# Design review: a nanobody against holo-[acyl-carrier-protein] synthase

The target was holo-[acyl-carrier-protein] synthase from a bacterium of the PVC group, an enzyme that attaches phosphopantetheine to acyl carrier protein. The sequence used may represent a single domain of it.

Target sequence: MKGRGIRGIGIDLVENDRMEAVIERWGARFKDKVFSPAEQAYCDSKGFPAQHYAGRFAIKEAVTKALGTGMGPLVAWRDIEVERDENTGAPSVRLSPRVRRMIGSGEILVSLSHTRRYAVAQALWIAPASRQRGGSRN

Starting nanobody (VHH, 117 residues): QVQLAESGGGLVQPGGSLRLSCSASGGTGPILELGWYRQAPGKQRELVASIDGLDDDDTNYADSVKGRFTISRDNVEKRVYLEMNNLKPEDTAVYYCNAETIIGGYWGQGTQVTVSS

Backbone model:
């Protein structure tokens, strides 16, 4: 009998001011490459959009590190969509079909924190749950 | 961590041609701009050519290489190239690949280009 194992972990740190500068210089060309329309609509609705863009970027990077792929031919920026729980505000990710196939019934868990200067994200790749027999104790 | 690897340098006669290649690997983030710089002995590193890393292929060239050098990129292979034609002794330098990303700029270790009769 085995519980759920961790298959990978990733962490990423992004400077909010660097994100702001990149958005100012490259504009929609950068945003469209990395972020979905829904992600952009969310970030652009905020008082400091760059902080929210930095958070989503950090999550995407952390996820690819947890998968062990980095961004590239296996996992592209748009394969990872950052969502927010309407009730709690907690971040989660929705994976494209091809990335979902890579992990099967496994899960990607994410967490985000930020200051005025930085966004930091963590990602965990969790193995599929082991089947539990009936009658196991709690 | 971005890693850049250059290839294609060497010794060539004046008027000759070389093709430099640079590949990017690792966690690059979106590459915002790719470029080639060079540094001759005793001189500061200078821009040779750059190309937009996003879907708009705007290029920029140093005046000393316009009409002789061509930068290009392959989005599928994540490579950037420098075609160098009509090479002159003044083009002798170590050539460096550069990538600008969201988290900063990255440099390769360089490849030597020597133009000598």
């Amino acid at each position: 009998m085995k519980g759920r194992g961790i298959r990978g972990i990733g962490i990423d740190l992004v400077e909010n001011d660097r994100m702001e500068a990149v958005i100012e210089r490259w504009g929609a060309r950068f945003k469209d490459k990395v972020f979905s329309p829904a992600e952009q609509a969310y970030c652009d609705s905020k008082g400091f959009p760059a902080q929210h863009y930095a958070g989503r970027f950090a999550i995407k990077e952390a996820v690819t590190k947890a998968l062990g792929t980095g961004m590239g031919p296996l996992v592209a920026w748009r394969d990872i969509e950052v969502e927010r729980d309407e009730n709690t505000g907690a971040p989660s990710v929705r994976l494209s079909p091809r990335v979902r196939r890579m992990i099967g019934s496994g899960e990607i868990l994410v967490s985000l924190s930020h200051t005025r200067r930085y966004a930091v994200a963590q990602a965990l790749w969790i193995a599929p749950a082991s089947r539990q027999r009936g009658g196991s104790r709690n | 961590q971005v890693q850049l690897a250059e290839s294609g340098g060497g010794l060539v006669q004046p008027g000759g041609s070389l093709r430099l290649s640079c590949s990017a690997s690792g966690g690059t983030g979106p590459i915002l701009e790719l470029g080639w710089y060079r540094q001759a002995p005793g001189k500061q590193r200078e821009l040779v050519a750059s190309i937009d890393g996003l879907d708009d292929d705007d290029t920029n060239y140093a005046d000393s290489v316009k009409g002789r050098f061509t930068i290009s990129r392959d989005n599928v292979e994540k490579r950037v190239y420098l075609e160098m034609n009509n090479l002159k002794p003044e083009d002798t330098a170590v050539y460096y690949c550069n990538a600008e990303t969201i988290i900063g700029g990255y440099w390769g270790q360089g490849t030597q280009v020597t133009v000598s009769s």

The site was mostly helical. It combined the target's hydrophobic M19, V22, W26, F30, V34, F57 and W77 with its positively charged R18, R25 and R29. The starting binder met the hydrophobic residues with P30 and L32 in CDR1, L54 in CDR2 and I102 in CDR3, and the arginines with E33, D52, D56 and E100.

All structures and binding outcomes described here were predicted by computation, and none was measured in an assay. Each mutant was made from, and compared with, the best design up to that point, called the incumbent.

## 1. I102V

The binder's I102, in CDR3, lay against target M19, V22 and F57 and made a backbone hydrogen bond to R18. Shortening it to valine was predicted to be helpful, and the mutant became the incumbent.

V102 kept the hydrogen bond and the contact with target F57, and it met F30 in place of M19 and V22. Valine is branched like isoleucine but has one carbon fewer, so it may have fitted more easily between the aromatic rings.

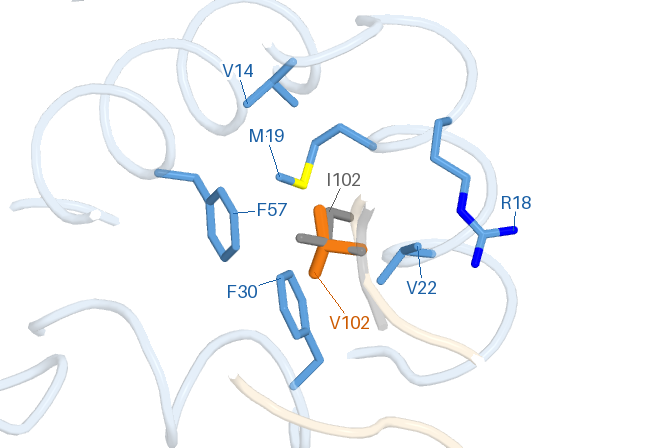
The I102V mutation, with the old side chain in gray, the new one in orange, and target V14, R18, M19, V22, F30 and F57 in blue. Dashes in these pictures mark polar contacts in a single prediction; the text follows the consensus of the predictions, so the two can differ.

## 2. E100Y

Tyrosine replaced the binder's E100, a CDR3 residue that formed a salt bridge with target R18. The modelled interface improved, and E100Y was carried forward.

Y100 rested against target R18 and W26. Elsewhere, binder D52 gained a hydrogen bond to target W26, binder V102 reached target V22, and binder G104 made a backbone hydrogen bond to target R18. A broad ring can lie along both arginine and tryptophan, which probably outweighed the lost charge pair.

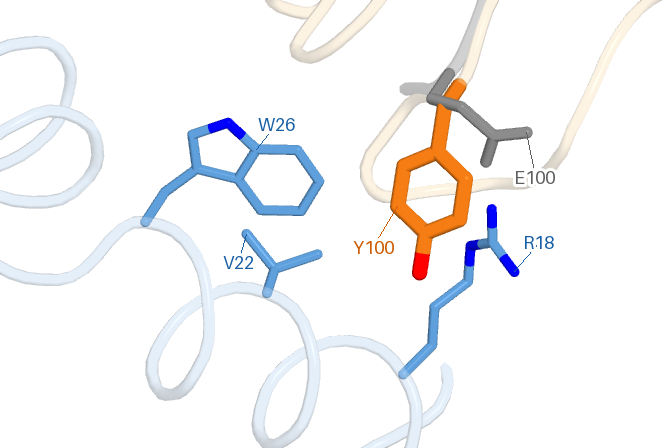
Binder mutation E100Y beside target R18, V22 and W26.

## 3. I103T

In CDR3, the binder's I103 only grazed target R18 and F57. Changing it to threonine was predicted to be harmless but brought no gain, so the incumbent stayed.

T103 made glancing contact with target D12, L13, R18 and F57, while binder V102 picked up target M19. Neither side chain at 103 engaged the target closely, which may explain why a polar one served about as well.

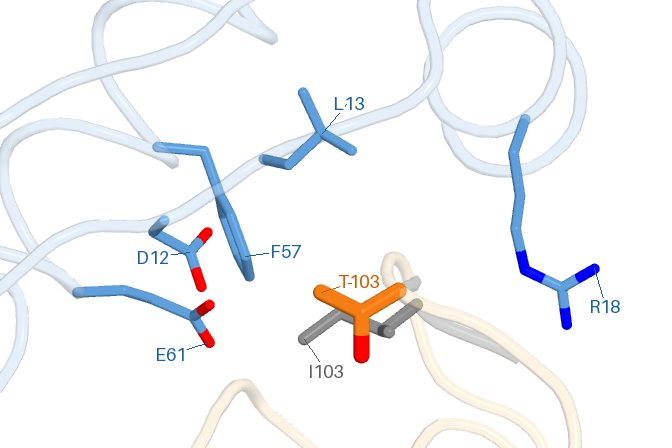
Binder mutation I103T among target D12, L13, R18, F57 and E61.

## 4. Y100G

This mutation exchanged the binder's Y100, which lay against target R18 and W26, for glycine. The result was a predicted loss, and tyrosine was retained.

G100 had no consistent contact with the target, and the backbone hydrogen bond from binder G104 to target R18 disappeared. The ring had probably both covered the target surface and helped hold CDR3 in shape.

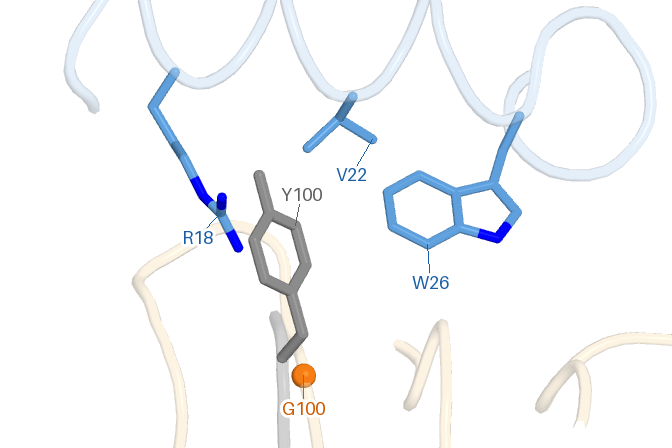
Binder mutation Y100G with target R18, V22 and W26.

## 5. G105D

The binder's G105, a CDR3 residue that brushed target R18, became aspartate. This gave a predicted gain, and the mutant took over as incumbent.

D105 formed a salt bridge with target R18. That arginine had lost an acidic partner with E100Y, and the likely benefit was that it now had one again while keeping the tyrosine alongside.

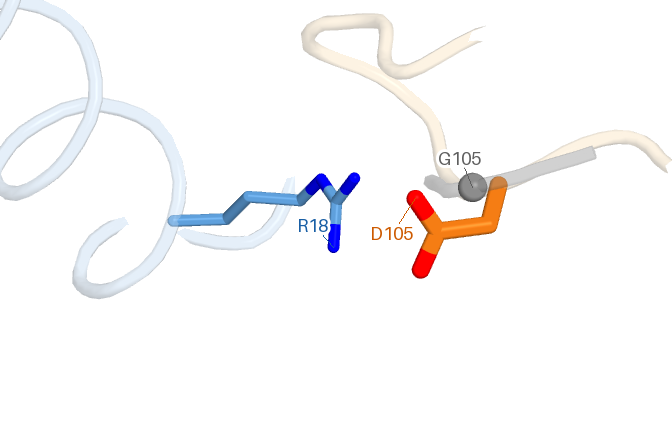
Binder mutation G105D next to target R18.

## 6. G104I

Isoleucine replaced the binder's G104, in CDR3, which had a backbone hydrogen bond to target R18. The modelled interface was about as good as before, and the mutation was not adopted.

I104 lost the hydrogen bond and only skimmed target R18. Either the bond contributed little or something offset its loss, and the contacts did not show which.

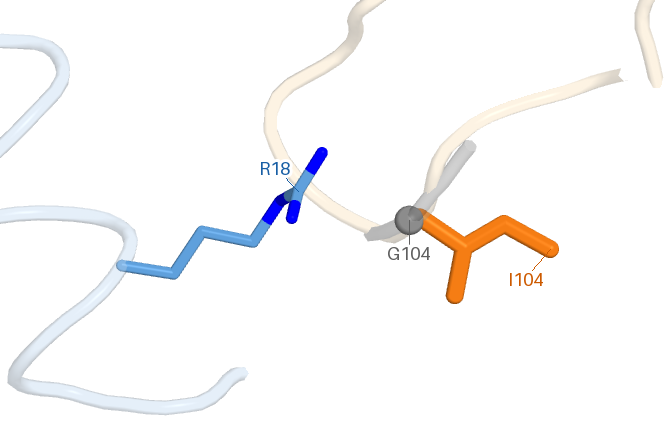
Binder mutation G104I next to target R18.

## 7. V102G

In the incumbent, binder V102 sat among target M19, V22, F30 and F57, with a backbone hydrogen bond to R18. Replacing it with glycine was predicted to be very harmful, and valine stayed.

The mutant could not be placed reliably on the target, so no new contacts could be assigned. V102 probably acted as a hydrophobic anchor, and glycine would have left its space empty while making the loop more flexible.

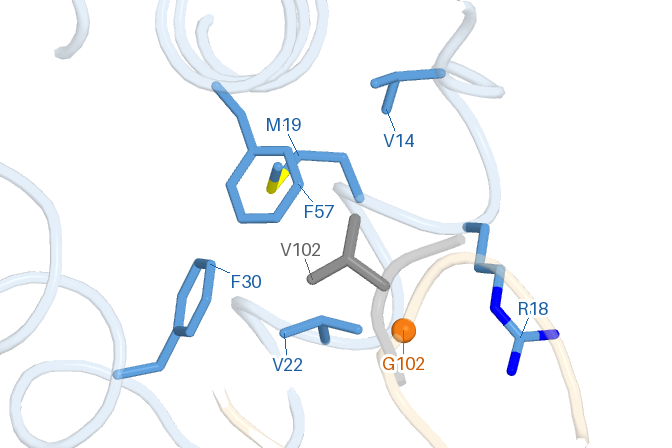
Binder mutation V102G, overlaid on the incumbent's pose, with target V14, R18, M19, V22, F30 and F57.

## 8. G104P

The binder's G104, with its backbone hydrogen bond to target R18, was changed to proline. The modelled interface deteriorated, and the incumbent stood.

P104 made only faint contact with target E15 and R18. The missing hydrogen bond was an insufficient explanation, since isoleucine had lost it without harm. More likely, proline's ring restricted the backbone in a way that did not suit this stretch of CDR3.

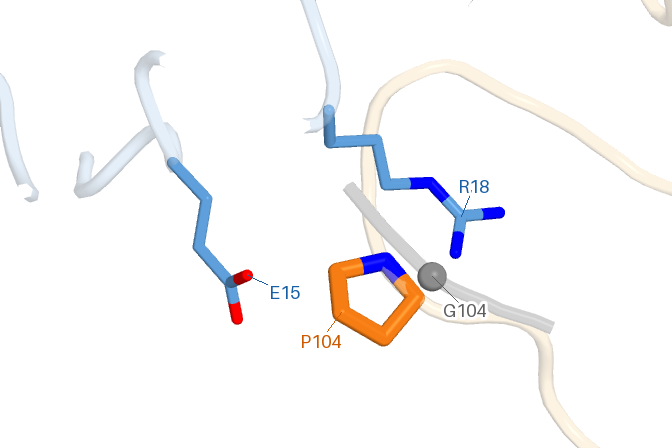
Binder mutation G104P with target E15 and R18.

## 9. D52M

In CDR2, the binder's D52 made a hydrogen bond to target W26 and a salt bridge with R29. Methionine in its place produced a large predicted loss and was discarded.

M52 leaned on target W26 but made neither polar interaction. In CDR1, binder P30 also lost its close contact with target F30, K33 and V34. This suggested that the aspartate helped position the binder beyond CDR2, a role that nonpolar contact could not fill.

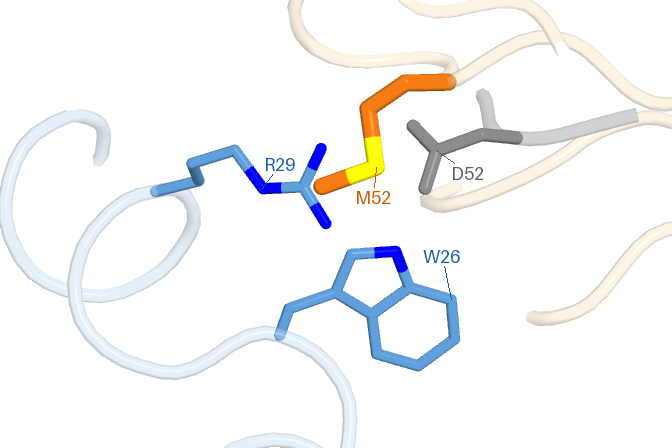
Binder mutation D52M with target W26 and R29.

## 10. T28Y

The binder's T28, in CDR1, made passing contact with target E61 and was changed to tyrosine. The mutation was predicted to be harmless, without benefit, and was left behind.

Y28 came near target E61, K65, M71 and W77 but settled against none of them. The position seemed to lie at the rim of the interface, where extra reach added little.

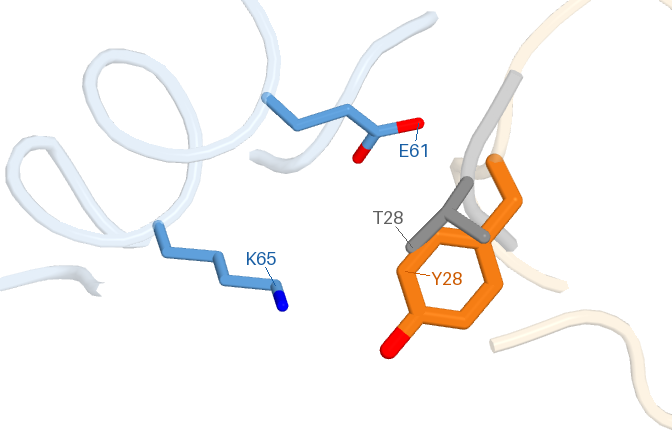
Binder mutation T28Y with target E61 and K65.

## 11. P30L

Leucine replaced the binder's P30, a CDR1 residue nestled against target F30, K33, V34, F57 and W77. The modelled interface improved, and P30L joined the incumbent.

L30 retained target F30, K33 and W77 but not V34 or F57, and binder I103 also lost close contact with target F57. The contacts therefore did not explain the gain. Leucine may have fitted the remaining surface better, or removing proline may have relaxed the loop.

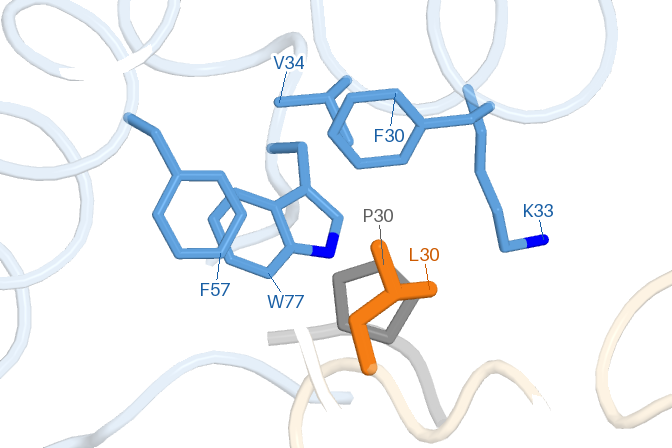
Binder mutation P30L among target F30, K33, V34, F57 and W77.

## 12. D52Y

This mutant put tyrosine in place of binder D52, the hydrogen-bond partner of target W26 and salt-bridge partner of R29. The modelled interface deteriorated sharply, so aspartate was kept.

Y52 merely grazed those target residues, and binder L54 came away from target W26. With both a flexible and an aromatic replacement faring badly, the position appeared to need aspartate's charge, its small size, or both.

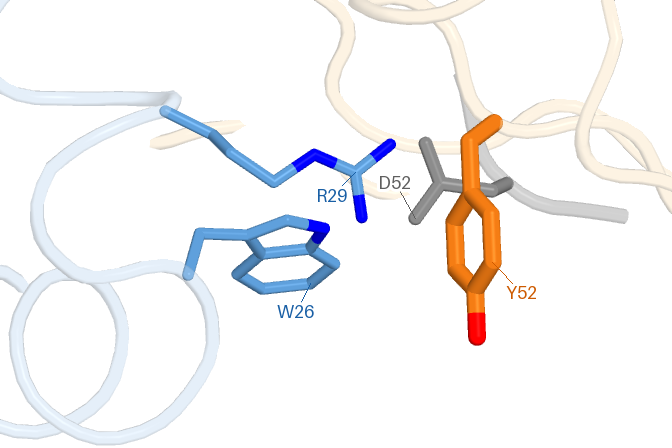
Binder mutation D52Y with target W26 and R29.

## 13. Y100E

The binder's Y100, still against target R18 and W26, was returned to the original glutamate. The reversal was predicted to be harmful and was not carried forward.

This time E100 formed a salt bridge with target R25 instead of R18, and it both touched and hydrogen-bonded to W26. Binder L30 gained contact with target F57, and binder E33 with target W26. However, binder D52 lost its hydrogen bond to target W26, and binder V102 lost target V22. Both interactions had arrived with E100Y, suggesting that tyrosine helped partly by supporting other contacts.

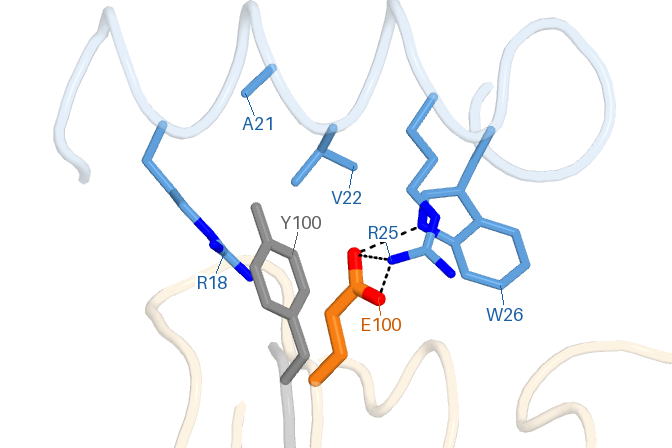
Binder mutation Y100E with target R18, A21, V22, R25 and W26.

## 14. G29T

Threonine replaced the binder's G29, in CDR1, which lightly touched target M71 and W77. There was no clear predicted gain or loss, and the incumbent remained.

T29 hydrogen-bonded to target E61, binder T28 bonded to the backbone of target M71, and binder I103 closed against target F57. Hydrogen bonds at an exposed edge often just replace bonds to water, which may be why these brought no advantage.

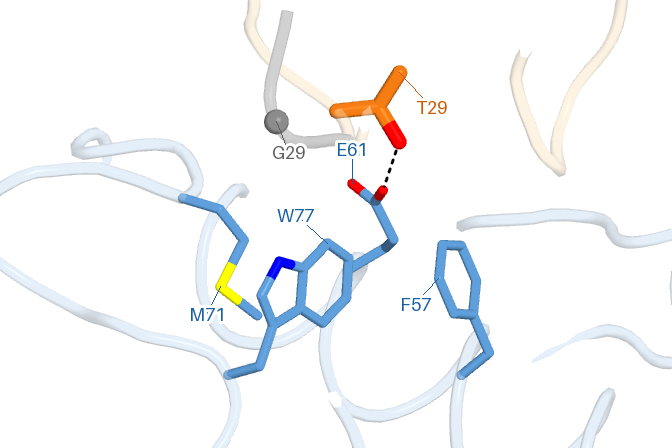
Binder mutation G29T with target F57, E61, M71 and W77.

## 15. G104A

Alanine took the place of binder G104, which had a backbone hydrogen bond to target R18. The modelled interface held level, and glycine stayed in the incumbent.

A104 preserved the bond, and binder I103 gained contact with target F57. Together with G104I, this suggested that there was room for a side chain here and that proline's difficulty lay in its backbone.

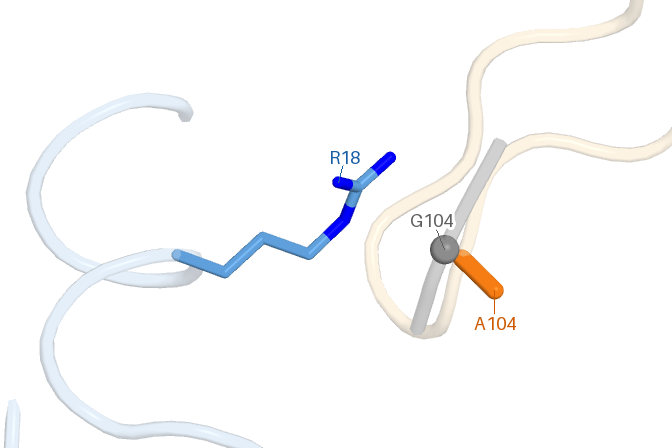
Binder mutation G104A next to target R18.

## 16. L32V

The binder's L32, in CDR1, rested on target V22 and W26. Shortening it to valine led to a predicted loss, and leucine was retained.

V32 stayed against target W26 and made a backbone hydrogen bond to it, but no longer reached V22. Binder L30 gained target F57, binder E33 gained target W26, and binder D55 formed a salt bridge with target K33, yet these did not compensate. Leucine's length was probably needed to span target V22 and W26.

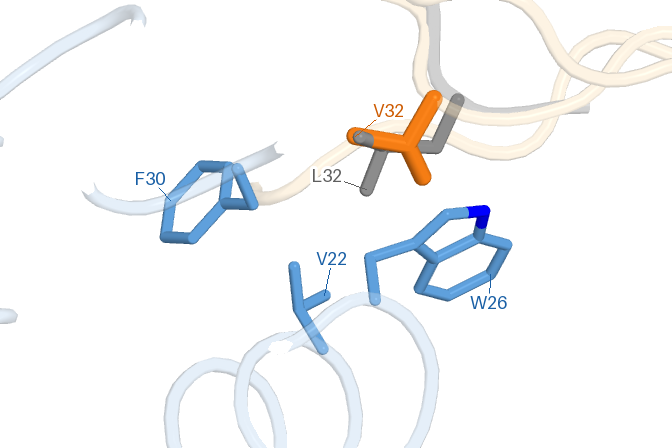
Binder mutation L32V with target V22, W26 and F30.

## The final design and what the target favored

The best design was mutant 11, which carried P30L/E100Y/I102V/G105D. It showed a large predicted gain over the start, and its interface was modelled with confidence.

Final sequence: QVQLAESGGGLVQPGGSLRLSCSASGGTGLILELGWYRQAPGKQRELVASIDGLDDDDTNYADSVKGRFTISRDNVEKRVYLEMNNLKPEDTAVYYCNAYTVIGDYWGQGTQVTVSS

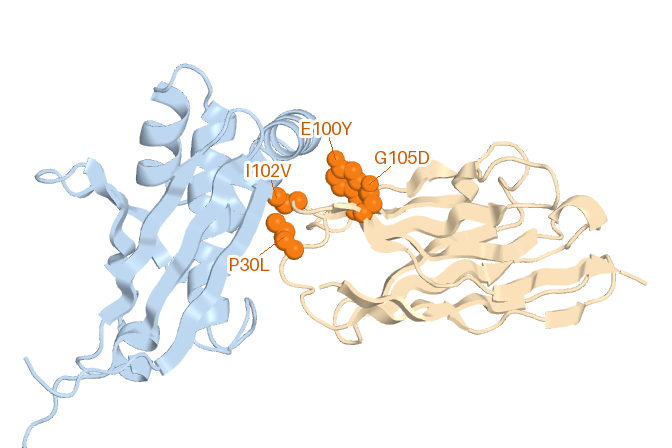
The whole final complex, with the target in pale blue, the binder in pale orange and the side chains of P30L/E100Y/I102V/G105D as orange spheres.

The predictions favored hydrophobic side chains sized to their positions. At binder 102, against target V22, F30 and F57, valine did better than isoleucine. At binder 100, tyrosine across target R18 and W26 did better than glutamate or glycine. Leucine was preferred at binder 30, facing target F30, K33 and W77, and at binder 32, facing target V22 and W26.

They also favored acidic partners for the target's arginines, above all binder D52 for target R29 and W26, along with binder D105 for target R18. Binder E33 and D56 paired with target R25 and R29 respectively, binder L54 covered target W26, R29 and K33, and binder T101 made a backbone hydrogen bond to target R18, although none of these was tested by mutation.

The substitutions tried at binder 28, 29 and 103, and alanine or isoleucine at 104, made little predicted difference even when they added contacts. The predictions argued against proline at 104, valine at 32 and removal of the ring at 100, and most strongly against glycine at 102 or a larger, uncharged residue at 52.